# Reading the interface between a minibinder and a cyclase

The surface covered on this target, a cyclase from *Thioalkalivibrio* sp., is built from strands and helices rich in aliphatic and aromatic side chains, with several arginines around them. A 72-residue minibinder lays two helices against it. The second makes most of the contacts with the strands, while the first runs alongside the target's C-terminal helix.

Target sequence: MPSIETQAFLPADPHTVFRLLRNVEDFPRYTRTVETVTPLGGERYQWSVRVGGVRYQWVIEIIQSEEPERLAWKSVTGITNTGRYRLMPSRGGTDLRLVIDYTLNSRLLDKTVGRVAGPVVRRISAEVLERVQERLAAEAT

Starting binder sequence: DLFDELQDEMDKIFEETVNAFEAIYEEAKEEIDDDDDEEEEEELEKDFQNLIQIATQIHITYLIVLKLAVSN

Predicted structure:
């Protein structure tokens, strides 16, 4: 089963990080990309996401919530994927590990996306970290 | 606001990523023959939606990283 793994350091204690990740209804406050996260009951949430004028909707179920260390979810509709956060205390904050296990079933996408998934993850994460570091350095001058 | 400025840059990178997935999806969709059953088109669309979900979760994770980094 293909998986994507990424890691980050957060300058906050694991309980603070866990609560930010767990309070999924707050995500629309952080970004215009997530329009709504609506509770459906039973640890299920309907996400509405808008990108380039197109709205995408899906349902996620939280399947593990063990503060402060572990938070996991699965997709409820469509193709199954699962994701999990692991949070470990670290000097000055928290080391976060995110793993997403996913399945691609269409033969038309499987080979192309499987070869680019790692670089795409790196672009979303590595470019973000670089820009944050550059801007924080500029603000220190 | 520094968070808002950096969040706008992150949203741009995310949108470019989704647009790249969309381009791949549209090219693949054009290869589906009218003789193919609807199951192949449904699998393609589900795979595309799954990629958008994955990219969104990564995006949100790093927005939280940004939020905490800027607050400190």
């Amino acid at each position: 089963m293909p998986s994507i793994e990424t890691q980050a350091f957060l300058p906050a204690d694991p309980h603070t990080v866990f609560r930010l990740l767990r309070n999924v209804e707050d995500f629309p406050r952080y970004t215009r990309t997530v329009e709504t996260v609506t509770p459906l009951g039973g640890e299920r949430y309907q996400w509405s996401v808008r990108v380039g004028g197109v709205r995408y909707q899906w349902v996620i179920e939280i399947i593990q919530s063990e503060e402060p260390e572990r938070l996991a979810w699965k997709s409820v509709t469509g193709i199954t994927n699962t994701g999990r956060y692991r949070l470990m205390p670290s000097r000055g904050g928290t080391d976060l590990r995110l793993v997403i296990d996913y399945t691609l079933n269409s033969r038309l996408l499987d080979k192309t996306v499987g070869r680019v998934a790692g670089p795409v993850v790196r672009r979303i994460s590595a470019e973000v970290l670089e820009r944050v570091q550059e801007r924080l350095a500029a603000e220190a001058t | 606001d520094l968070f808002d400025e950096l969040q706008d840059e992150m949203d741009k990178i995310f949108e470019e990523t989704v647009n790249a997935f969309e381009a791949i999806y549209e090219e693949a969709k054009e290869e589906i023959d009218d003789d193919d059953d609807e199951e192949e088109e449904e699998e393609l669309e589900k795979d595309f939606q799954n990629l958008i979900q994955i990219a969104t979760q990564i995006h949100i994770t790093y927005l939280i990283v940004l939020k905490l980094a800027v607050s400190n």

All structures and effects of sequence changes here are computed, not measured. Each mutant is made from the top design so far, the running best, and compared with it. Substitutions always refer to the binder, and target residues are labelled as such.

## The flanks of the binder's helices

Predicted binding to the target under E15K is preserved. Glutamate and lysine both rest against target Val51 from the first helix, suggesting that this contact is indifferent to charge. The starting design remains the running best.

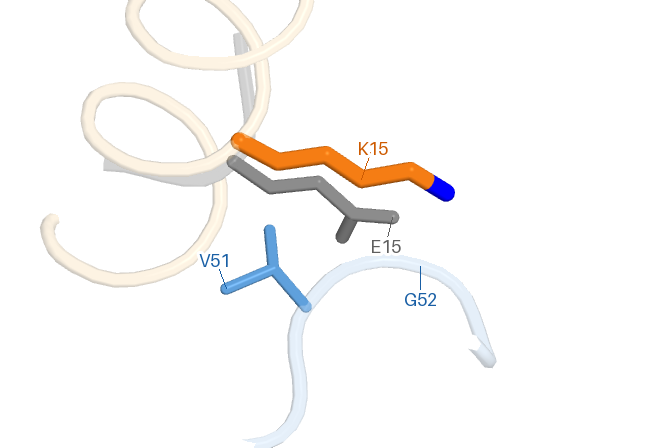
E15K beside target Val51 and Gly52, with the old side chain gray, the new one orange and target residues blue. Dashes in these pictures mark polar contacts in a single prediction; the description keeps to bonds found in a majority of the models.

In a word, the prediction for E40L is neutral. On the second helix, Glu40 forms a salt bridge with target Arg107, whereas leucine leans on target Leu108. One contact may compensate for the other, and the substitution is not kept.

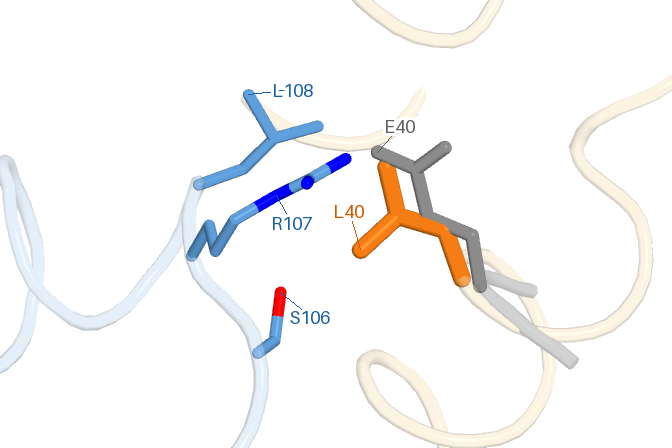
E40L with target Ser106, Arg107 and Leu108.

The E9R+V18I+T56M+H59R mutant is predicted to engage the target less strongly than the running best does. Glu9's salt bridge to target Arg131 gives way to two neighbouring positive charges, a plausible cost. Met56 keeps target Trp58 but trades Trp47 for Thr33 and Val49. Ile18 still meets target Val51, and position 59 stays marginal. No single substitution can be blamed, and all are dropped.

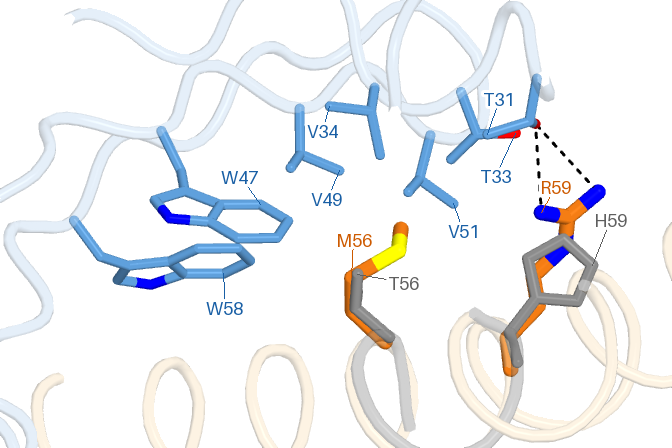
T56M and H59R among target Thr31, Thr33, Trp47, Val49 and Trp58.

Modelled affinity after K46M stands level with that of the running best. Both side chains reach from the second helix to target Ile79, so lysine's carbon chain probably already supplies what methionine offers. Lys46 stays.

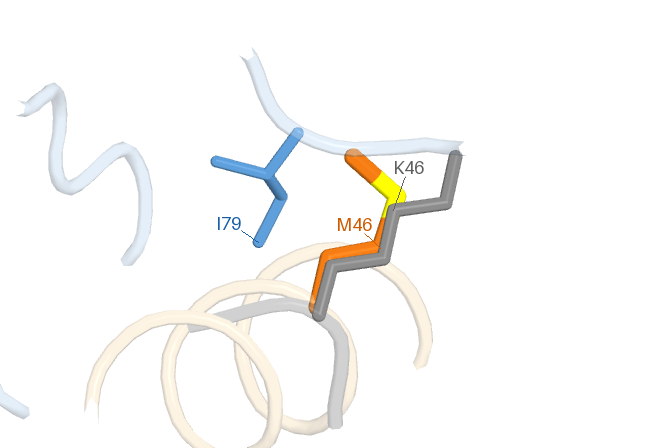
K46M next to target Ile79.

With A69V, the binder is expected to perform like the running best. Near the binder's C-terminus, Ala69 only grazes the target, while valine reaches target Pro11 and Leu136. The added packing brings no evident benefit and is not adopted.

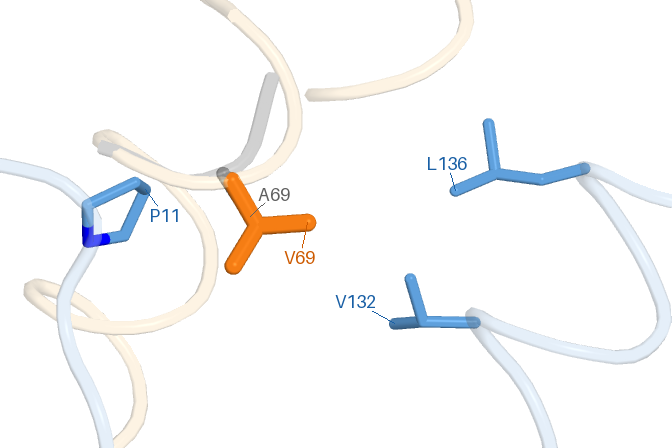
A69V with target Pro11, Val132 and Leu136.

## The target's strands and adjoining loops

Q7L+I13D+I54H+T61L yields a looser predicted binder and is discarded. Leu61 loses threonine's hydrogen bond to target Tyr85, and His54 puts a polar ring where isoleucine met target Ile100 and Tyr102. Either could suit these strands poorly, though neither is tested alone. On the first helix, Asp13 leaves target Arg123 and Ile124 for Val128 and a salt bridge with Arg131, while position 7 makes little contact either way.

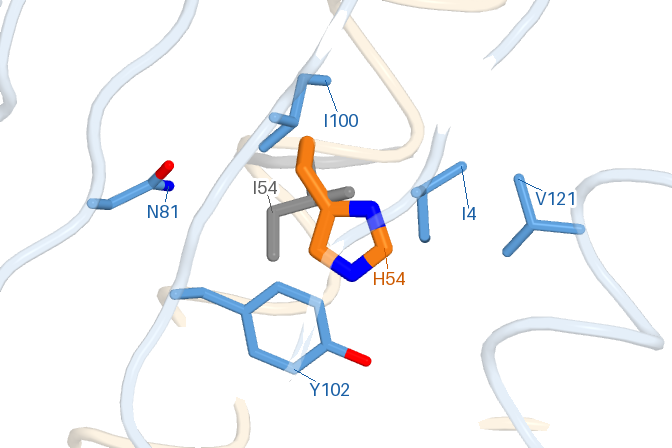
I54H among target Ile4, Asn81, Ile100, Tyr102 and Val121.

Computed binding under I54L is preserved. Leucine holds on to target Ile100 and Tyr102 and adds Ile4, so this hydrophobic patch seems to accept either aliphatic shape. Ile54 is retained.

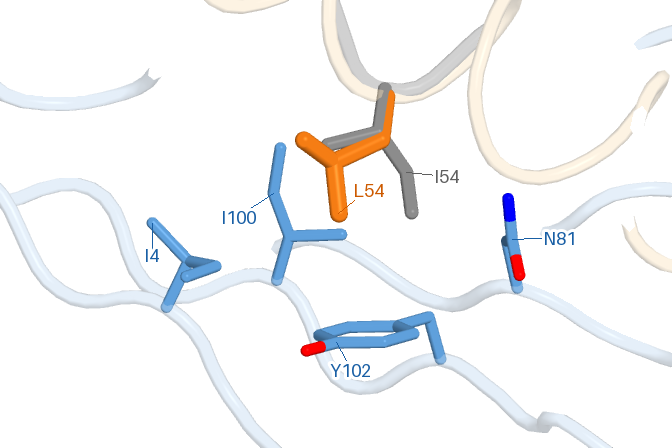
I54L with target Ile4, Asn81, Ile100 and Tyr102.

Summed up in a word, L2F+I13P+E15S+L63D is predicted to be neutral. Phe2 lies against target Arg135 as leucine did, Pro13 shifts from target Arg123 and Ile124 to Glu127, and Ser15 lets go of target Val51. Asp63 stays against target Thr31 and adds a hydrogen bond to it. Proline usually strains a helix, and the contacts do not explain its tolerance here. None is carried forward.

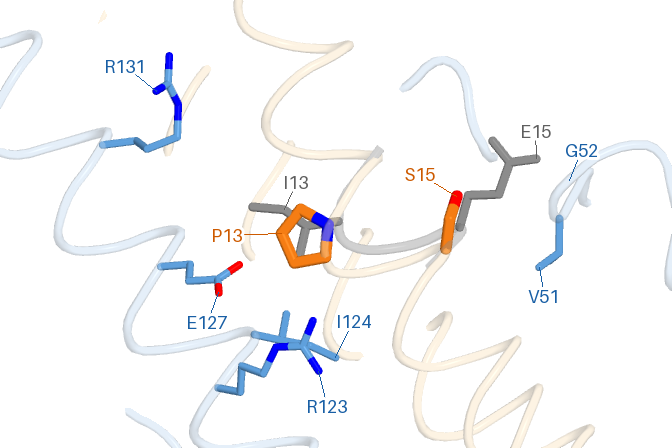
I13P and E15S with target Val51, Arg123, Ile124 and Glu127.

The D47E mutant is modelled to engage the target as strongly as the running best does. From the second helix, both acids hydrogen-bond to the backbone of target Asn105 and Ser106. The longer glutamate also touches target Ile79 and Leu109, but binder Asn50 loses a hydrogen bond, perhaps offsetting this. Asp47 stays.

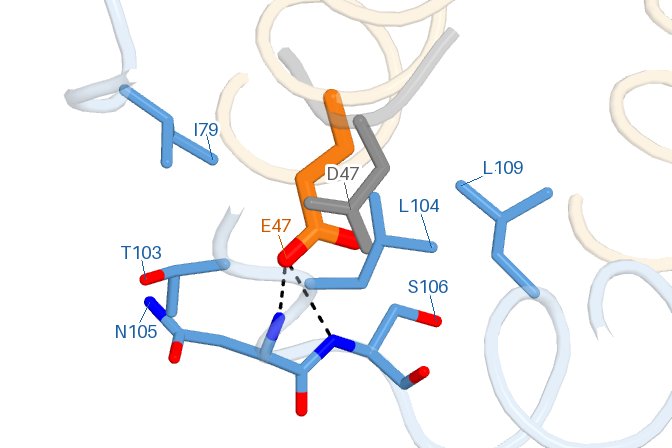
D47E beside target Ile79, Leu104, Asn105, Ser106 and Leu109.

Predicted affinity after Q49L stands above that of the running best. Gln49, on the second helix, hardly reaches target Tyr56, whereas leucine settles against target Tyr56, Trp58 and Ile79. A nonpolar side chain probably covers this aromatic and aliphatic patch better than an amide can. This mutant becomes the running best.

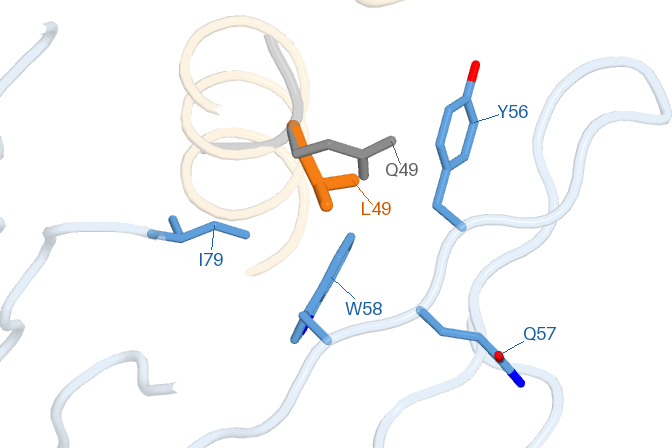
Q49L with target Tyr56, Gln57, Trp58 and Ile79.

## The aromatic lining

With D8A+F21H+L44V+Q57N, the binder is predicted to underperform the running best. Ala8 gives up the salt bridge to target Arg32, and the shorter Val44 loses leucine's packing against target Ser106 and Leu109. His21 and Asn57 keep their respective target partners, Ala117 and Trp73. The lost contacts may be responsible, but their effects cannot be separated, and the set is dropped.

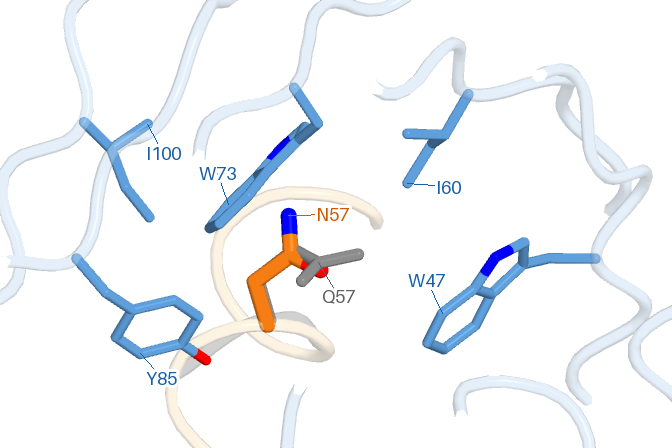
Q57N among target Trp47, Ile60, Trp73, Tyr85 and Ile100.

F14M+E31V+L44E+I60R yields a binder computed to be looser, and is also dropped. Ile60 sits against target Phe27, Thr31 and Val34. Arginine there hydrogen-bonds to the backbone of target Leu20 and Leu21, but brings a charge among hydrophobic side chains, a possible penalty. The others may contribute too: Met14 loses target Val51, Val31 moves against target Leu108, and Glu44 sets an acid where leucine met target Leu109.

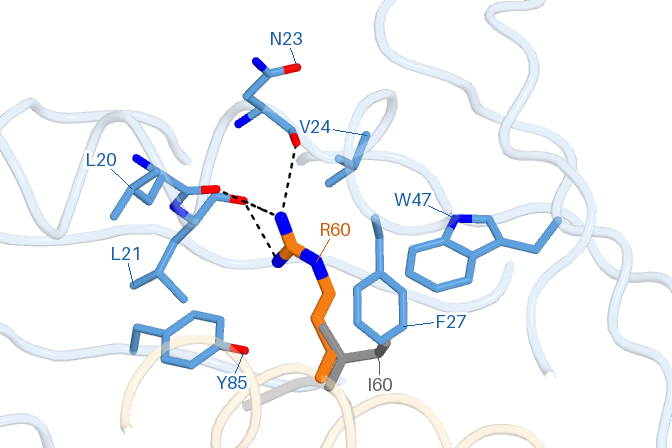
I60R among target Leu20, Leu21, Val24, Phe27 and Trp47.

## Around the binder's two termini

Expected binding under D11E is preserved. In the running best, Asp11 of the first helix forms a salt bridge with target Arg32, while glutamate instead hydrogen-bonds to target Thr31 and Thr33. This polar loop appears to accept either arrangement, and Asp11 remains.

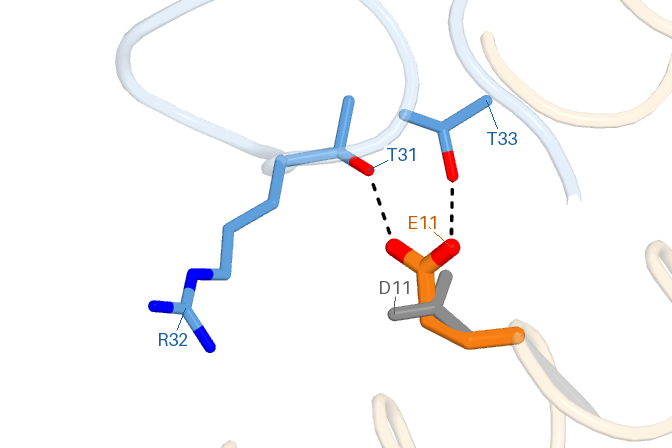
D11E beside target Thr31, Arg32 and Thr33.

The one-word prediction for A69K is neutral. Lysine turns alanine's glancing contacts with target Pro11 and Leu136 into fuller packing. As with valine, covering this edge seems to matter little, so alanine stays.

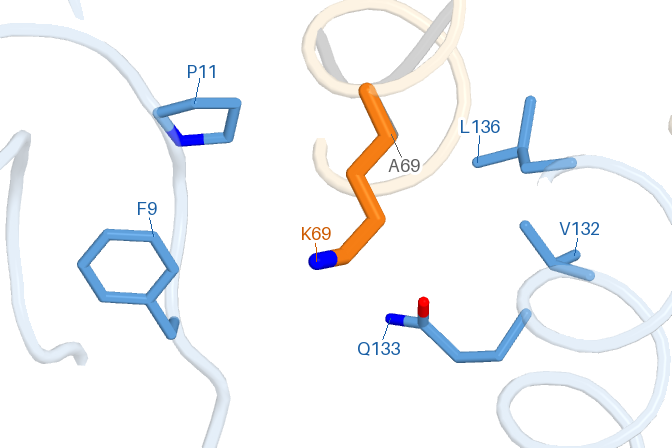
A69K with target Phe9, Pro11, Val132 and Leu136.

The Q7R+A28K+Y62D+V65I mutant is predicted to engage the target more strongly than the running best does. Tyr62 spreads over target Thr6, Ala8, Ser125 and Leu129, with hydrogen bonds to Thr6 and the Gln7 backbone. Asp62 replaces all this with a hydrogen bond to target Ser125. Ile65 keeps valine's contact with target Leu10 and extends to Ala8 and Leu129, perhaps filling space that tyrosine vacates.

On the first helix, Arg7 retains glutamine's hydrogen bond to the backbone of target Tyr30 and lies against Tyr30 and Thr31 instead of Arg32. Lys28 meets target Leu108, as alanine did. The credit belongs to the group, and all four join Q49L in the new running best.

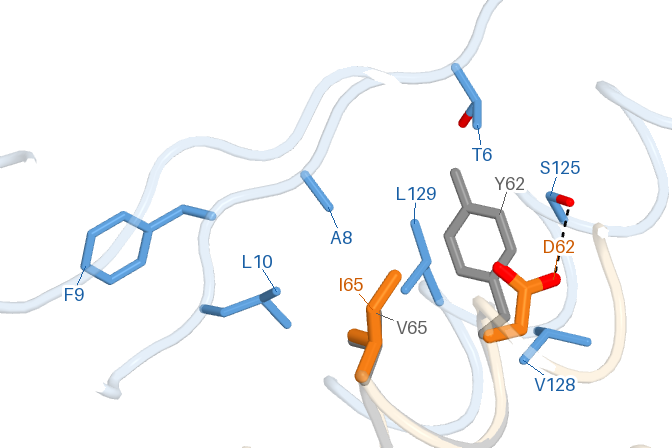
Y62D and V65I with target Thr6, Ala8, Leu10, Ser125 and Leu129.

Modelled affinity after A69K, now on this new background, stands level with that of the running best. Unlike alanine, lysine hydrogen-bonds to the backbone of target Phe9 and presses against target Leu136. Extra contact here again brings no computed gain, and it is not kept.

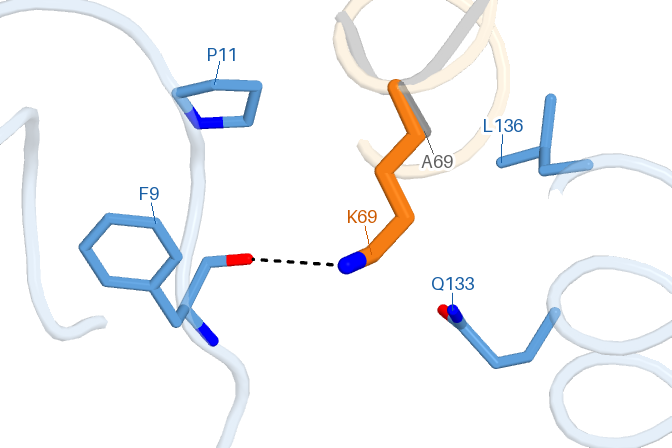
A69K beside target Phe9, Pro11, Gln133 and Leu136.

## The whole interface

The best design overall carries Q7R+A28K+Q49L+Y62D+V65I. It is predicted to bind better than the starting design, and its interface is modelled with confidence.

Final binder sequence: DLFDELRDEMDKIFEETVNAFEAIYEEKKEEIDDDDDEEEEEELEKDFLNLIQIATQIHITDLIILKLAVSN

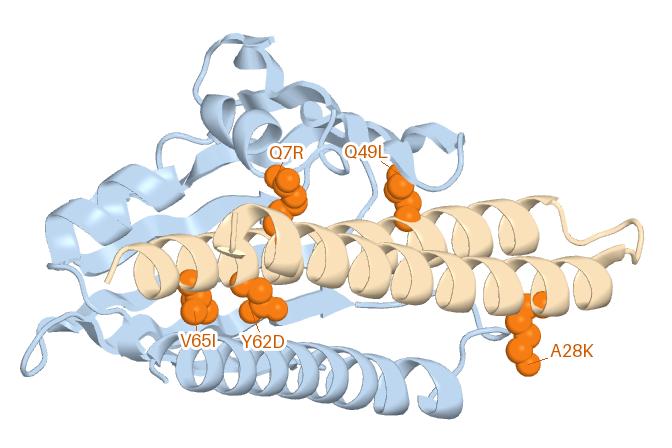
The final complex, with the target pale blue, the binder pale orange and side chains that differ from the start as orange spheres.

The predictions favor a largely hydrophobic face on the second helix. The clearest evidence is for leucine at 49, against target Tyr56, Trp58 and Ile79. Binder Leu44, Ile52, Ile54, Ile58, Ile60, Ile64 and Leu68 extend that face, supported by Met10 and Phe14 on the first helix, although most are never varied alone. Among them, binder Asp47, Asn50, Gln53 and Thr61 supply hydrogen bonds. Leucine serves equally at 54, as does glutamate at 47. A small polar Asp62 and an aliphatic Ile65 are favored as a package with Arg7 and Lys28.

The models are indifferent to the substitutions tried at 11, 15, 40, 46 and 69. On the evidence of combined substitutions only, they caution against a positive charge at 9 facing target Arg131, polar or charged side chains at 54 and 60, a shorter or acidic residue at 44, and losing the hydroxyl at 61 that reaches target Tyr85.